Replacements in a minibinder against Bartonella VirB11

The target, type IV secretion system protein VirB11 from Bartonella: MKQNFQNLSDETTAIVLTKLKPIDNFLKDESLFEIVINRPYQVMIEGISGWKTIEVPEFSFNELMGMAKVIAAYSKQSISDKNPILSATLPNNERIQIVIPPAVKKH

The starting binder, 67 residues long: PVPNAILVLIQQQLTTPARRARAAQPPSPAWREFVEDMLLIARRRLRRGEISEATYRRDRRALEALL

A model of the two together, with the target as the first chain:
Amino acid sequence: MKQNFQNLSDETTAIVLTKLKPIDNFLKDESLFEIVINRPYQVMIEGISGWKTIEVPEFSFNELMGMAKVIAAYSKQSISDKNPILSATLPNNERIQIVIPPAVKKH
Amino acid sequence: PVPNAILVLIQQQLTTPARRARAAQPPSPAWREFVEDMLLIARRRLRRGEISEATYRRDRRALEALL
């Protein structure tokens, strides 16, 4: 593991793209306007014909939380129960907004 | 009830006329409901003392900008 210089933004970019891989085909689909996640394991996509729900088994709650933290780091922001809202630009210039639930909200 | 979920919205680049036309329209009812749920979460956090009034006002303003 070598890290003397500052290619950290390149590594962070690669990690963001890896986290987005399960929806990469939707990100690249020019017919789609928006992608929404409002619960684990599924993604809603909007195109000219309206909204559609697609199962995405990779997107557990923990996976989505990891994605949020990676995107926060990529955009030099933080996301936490004290700072639960993130608005950022993804590497391919999509806009993303993420809201996490309260950490003490718990079972 | 406050949602126990991570909410994510991704808006595609406005590279086509259809996307630009869609972006000129108001947010969908589904998106509006999500943002309103998040406003309720922020209010609850304030009521429970989990965030300050200043933090609440910042978060509310950011959420309202999504509408």

At the site, binder residues 7 to 11 form a strand that hydrogen bonds with target strands around Ile35 and Gln97. The binder's helices reach target Phe33, Ile85 and Pro102. All structures and effects on binding here are computed, not measured. Each variant is built on the reference, the best design so far, and replacements always name binder residues.

1. Q: Binder Arg19 hydrogen bonds to the target backbone at Asp29 and Leu32, Ile41 and Arg45 touch target Pro102, and Arg44 has no stable partner. Does R19P+I41W+R44Y+R45K strengthen binding? A: No, predicted binding gets far weaker. The binder cannot be placed reliably. Proline may disturb the first helix, but no single replacement can be blamed.

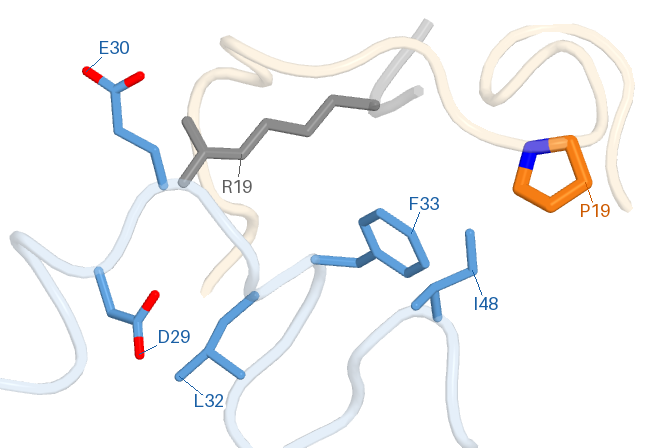
R19P overlaid on the reference pose near target Asp29, Leu32 and Phe33, with the old side chain gray, the new orange and target residues blue. The close-ups each come from a single predicted structure, whose polar contacts are dashed; the discussion ignores those that don't recur across predictions.

2. Q: Binder Ala5 skims the target, Ile6 meets target Phe61, Leu64, Met65 and Ile100, Gln13 contacts target Asn92 and Asn93, and Arg45 touches target Pro102. Does A5D+I6V+Q13P+R45Y favour or disfavour binding? A: It greatly favours predicted binding and becomes the reference. Asp5 meets target Arg39 and Pro40, Val6 keeps most of the hydrophobic patch, and Pro13 rests against target Asn93 and Glu94. Tyr45 spans target Asp81, Pro84 and Ile100 to Pro102, adding hydrogen bonds to the backbone. Its ring and hydroxyl plausibly suit these proline-rich loops, though the credit belongs to the set.

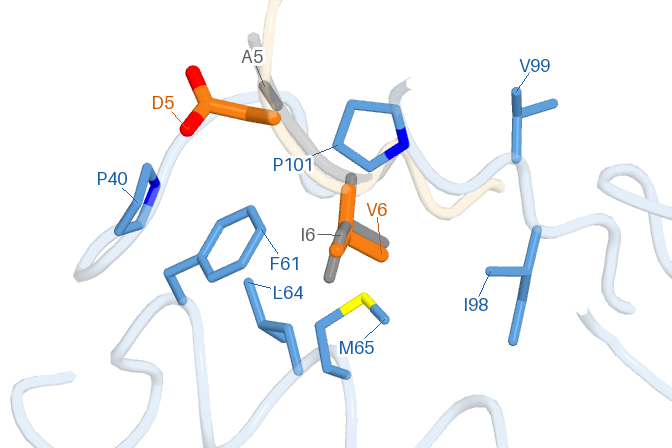
I6V and A5D near target Pro40, Phe61, Leu64 and Met65.

3. Q: Binder Met38 lies across target Gln97, Ile98 and Val99. Verdict on M38G? A: Strongly detrimental, by prediction. Gly38 makes no lasting contact. Lost packing and a more flexible helix are possible causes in this sequence context.

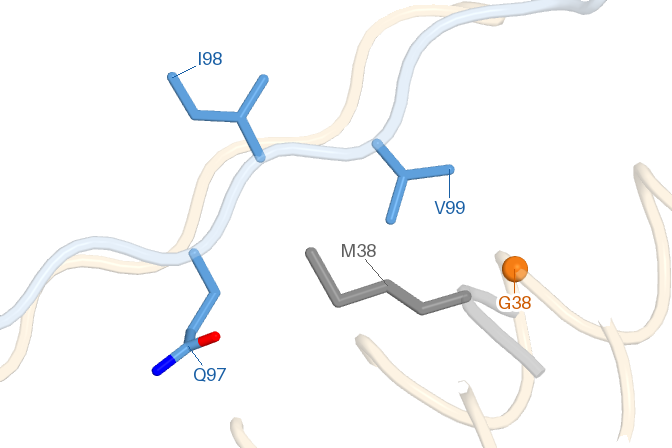
M38G beside target Gln97, Ile98 and Val99.

4. Q: Binder Trp31 touches target Glu34, Val36 and Trp51. Judge W31R: does binding drop? A: No, it is predicted to hold steady, and Trp31 stays. Arg31 forms a salt bridge with target Glu34, perhaps offsetting the lost nonpolar contacts.

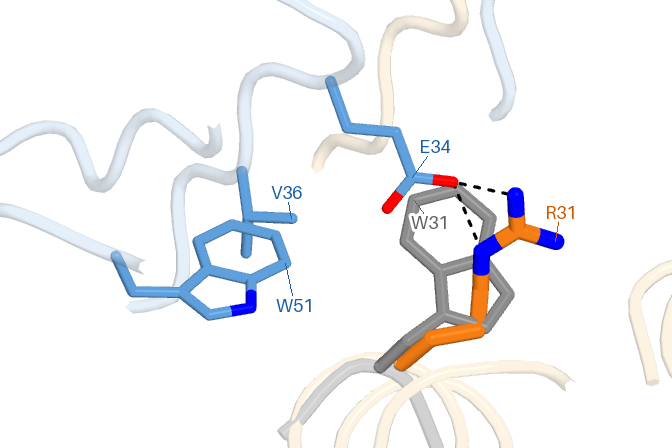
W31R beside target Glu34, Val36 and Trp51.

5. Q: Binder Val8 sits among target Ile37, Met67, Ile96 and Ile98. How should V8I rank? A: Level with the reference in predicted binding, so Val8 stays. Ile8 retains the backbone pairing and all these neighbours except Met67. Both branched side chains suit a strand, and the extra carbon seems to add nothing.

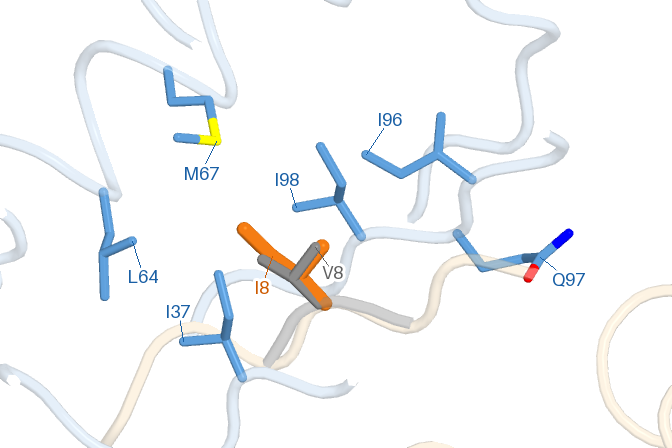
V8I among target Ile37, Met67, Ile96 and Ile98.

6. Q: Binder Gln11 ends the strand, pairing backbone to backbone with target Arg95. What does Q11L do to target engagement? A: Far weaker engagement is predicted, with no dependable bound arrangement. Leucine could make the same backbone bond, so the contacts do not explain the loss.

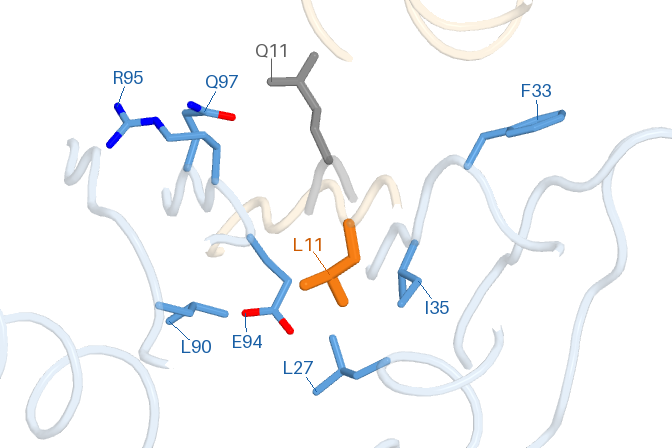
Q11L overlaid on the reference pose near target Phe33, Glu94 and Arg95.

7. Q: Binder Ala18, in the first helix, grazes target Phe33. Does A18M strengthen binding? A: No, modelled binding gets much weaker. Met18 reaches target Glu30, Ser31 and Phe33, but binder Arg19 loses its hydrogen bonds to the target backbone. The larger side chain may displace its neighbour.

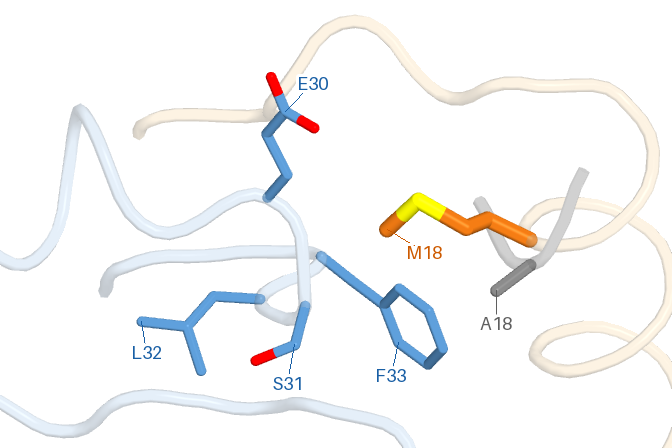
A18M beside target Glu30, Ser31 and Phe33.

8. Q: Binder Arg44, in the second helix, now touches target Pro102. Does R44E favour or disfavour binding? A: It favours predicted binding and joins the reference. Glu44 touches the same proline, so contacts offer no explanation. A negative charge might ease repulsion within this arginine-rich helix.

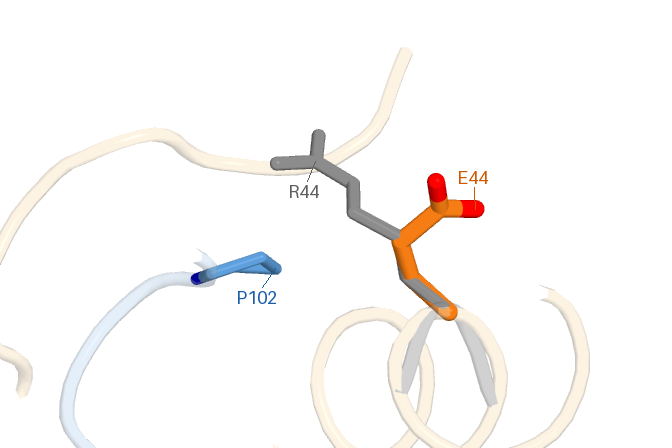
R44E beside target Pro102.

9. Q: Binder Arg19 bonds to the target backbone, Phe34 meets target Val36, Met44 and Trp51, Asp59 touches target Ile85, and Leu66 touches target Gln97. Verdict on R19S+F34M+D59H+L66H? A: Strongly detrimental in the prediction. His59 and His66 gain hydrogen bonds to target Asn83 and Gln97, and Met34 meets target Val36 and Asn38. Ser19 keeps only target Phe33, probably being too short for arginine's bonds, though its effect is not isolated.

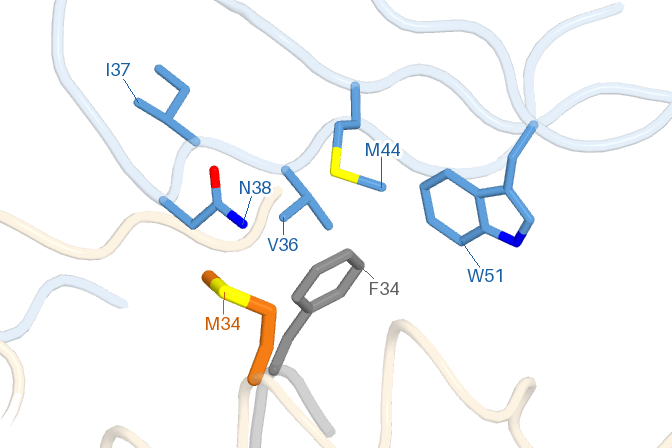
F34M near target Val36, Asn38, Met44 and Trp51.

10. Q: Binder Met38 still covers target Gln97, Ile98 and Val99. Judge M38G on the present reference: does binding drop? A: No, predicted binding climbs, and this becomes the reference. Gly38 only brushes target Val99, while binder Leu7 gains contact with that valine and Leu9 with target Gln97. Only Glu44 separates this sequence from variant 3, so the effect appears to depend on context. The similar contact changes do not explain the reversal.

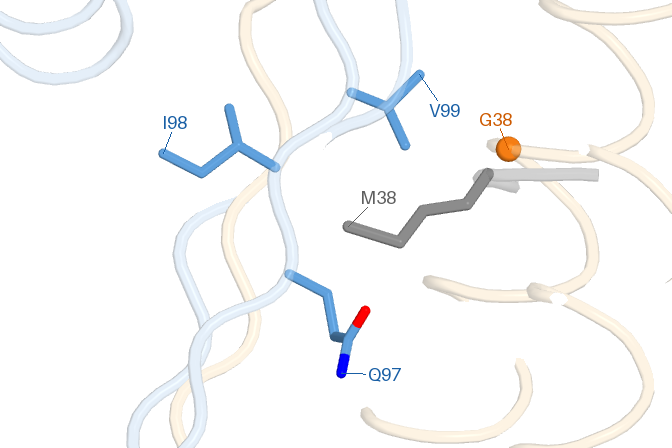
M38G near target Gln97, Ile98 and Val99.

11. Q: Binder Glu33, in the second helix, just reaches target Asn38. How should E33Q rank? A: Level with the reference, as computed, so Glu33 stays. Gln33 has no consistent partner, suggesting that this peripheral charge matters little.

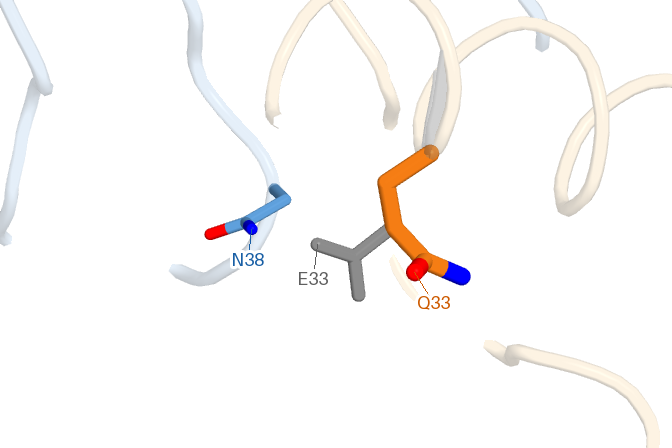
E33Q near target Asn38.

12. Q: Binder Trp31 now touches only target Glu34. What does W31R do to engagement? A: Essentially no change is predicted, and Trp31 stays. Arg31 again forms the salt bridge, whose attraction may only repay the cost of taking the charges out of water.

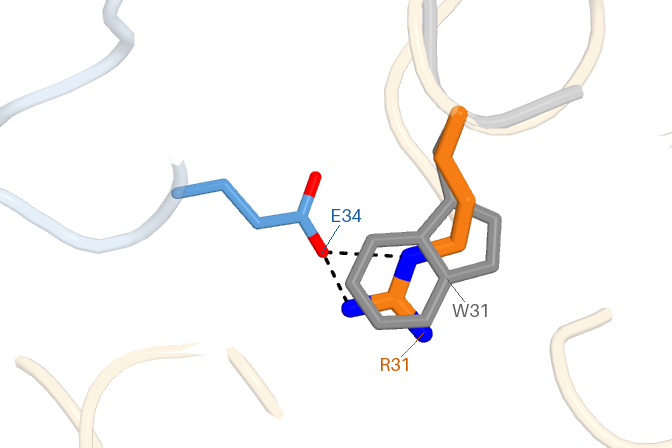
W31R beside target Glu34.

13. Q: Binder Leu66, in the third helix, leans on target Gln97. Does L66S strengthen binding? A: No, binding is expected to weaken. Ser66 scarcely reaches that glutamine, and binder Leu9 loses its packing there too. A small polar side chain probably covers the target strand less well.

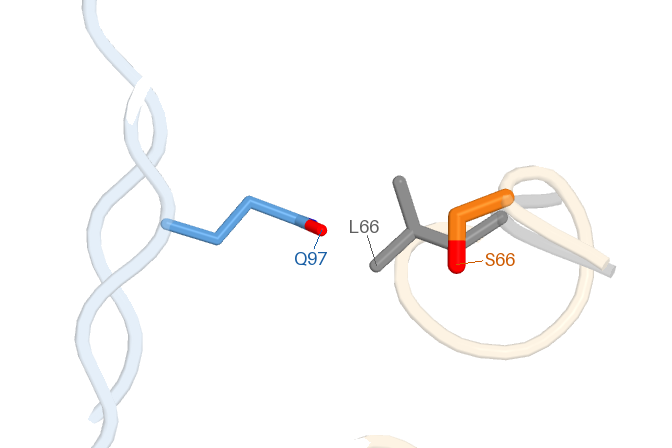
L66S beside target Gln97.

14. Q: Binder Arg58, also in the third helix, hydrogen bonds to target Asn83. Does R58D favour or disfavour binding? A: It does neither in the prediction, and Arg58 stays. Asp58 loses touch with the target, so the bond appears dispensable.

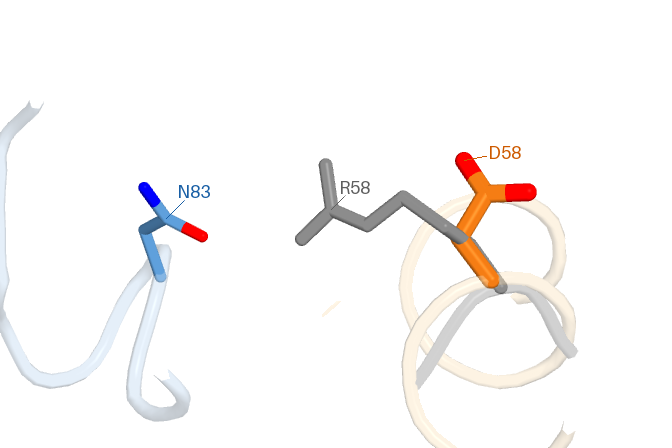
R58D near target Asn83.

15. Q: Binder Leu7 touches target Asn38 and Val99 and pairs with the latter's backbone. Verdict on L7F? A: Detrimental to predicted binding. Phe7 keeps the backbone bond but trades side-chain contact with target Val99 for Val36. The rigid ring may fit less well between the target strands.

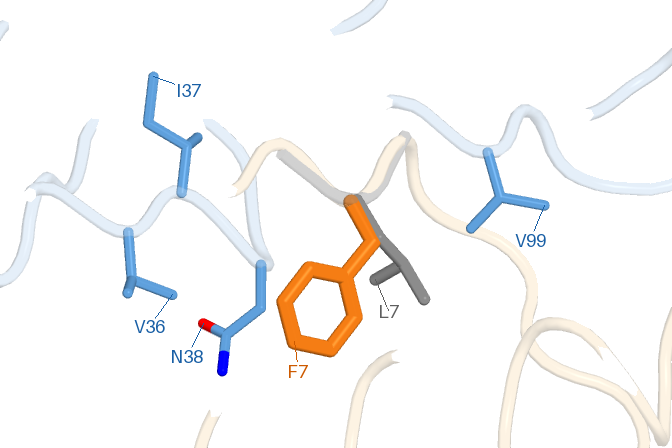
L7F among target Val36, Asn38 and Val99.

16. Q: Binder Asn4 skims the target, Asp5 meets target Arg39 and Pro40, Leu7 meets target Asn38 and Val99, and Ile10 nestles among target Leu27, Ile35, Glu94 and Ile96. Judge N4F+D5Q+L7N+I10M: does binding drop? A: Yes, predicted binding drops sharply. Phe4 reaches target Pro102 and Gln5 adds target Asn38, but Asn7 keeps only its backbone bond, and Met10 trades target Leu27 and Glu94 for Ile23. Poorer strand packing is a plausible cause, though the replacements cannot be separated.

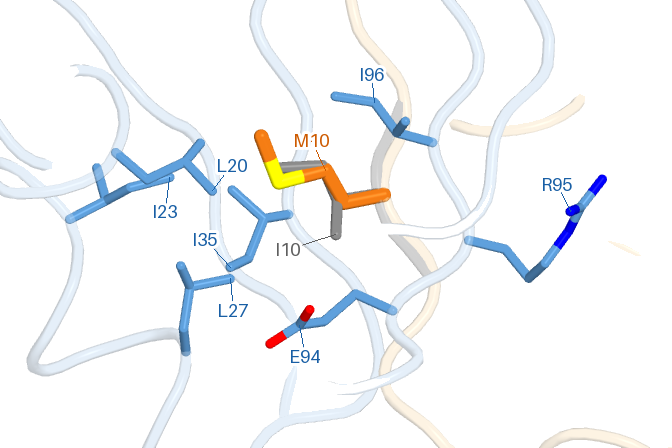
I10M among target Ile23, Leu27, Ile35 and Ile96.

17. Q: Binder Asn4, in the opening loop, lightly brushes target Phe61, Pro101 and Val104. How should N4S rank? A: Level with the reference in modelled binding, so Asn4 stays. Ser4 makes similarly faint contacts, suggesting that either small polar residue serves.

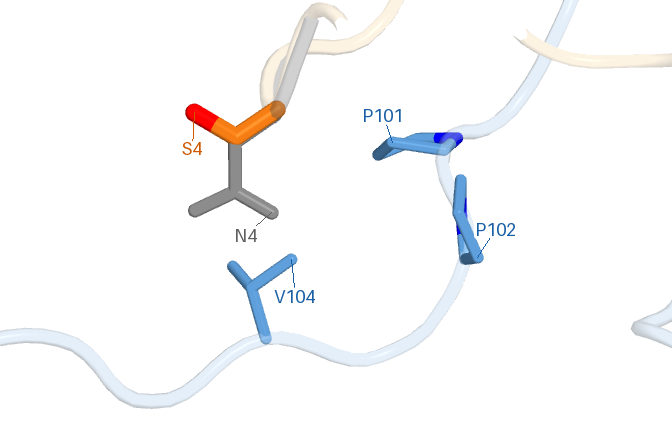
N4S near target Pro101, Pro102 and Val104.

The best design is variant 10, which carries A5D+I6V+Q13P+M38G+R44E+R45Y. Its interface is modelled with confidence, and its predicted binding is far better than that of the start.

Its sequence: PVPNDVLVLIQQPLTTPARRARAAQPPSPAWREFVEDGLLIAREYLRRGEISEATYRRDRRALEALL

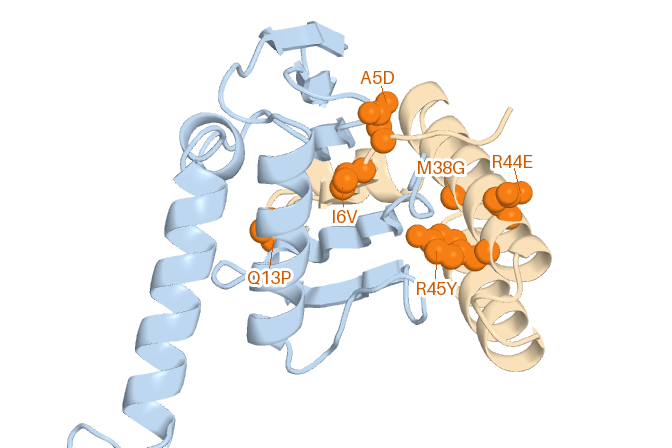
The final complex, with the target pale blue, the binder pale orange and side chains that differ from the start as orange spheres.

Against this target, the predictions favour a binder strand paired along both edges, with aliphatic side chains: leucine at 7, valine or isoleucine at 8, and isoleucine at 10. They also favour glutamine at 11, a small residue at 18 beside an Arg19 that reaches the target backbone, and leucine at 66 over target Gln97. Binder Asp5, Val6, Pro13 and Tyr45 are favoured as a group. Glutamate is preferred to arginine at 44, and glycine at 38 helps only in its company.

Binder positions 4, 31, 33 and 58 tolerate the single replacements tried. The predictions argue against phenylalanine at 7, leucine at 11, methionine at 18 and serine at 66, and, less directly, against giving up Arg19.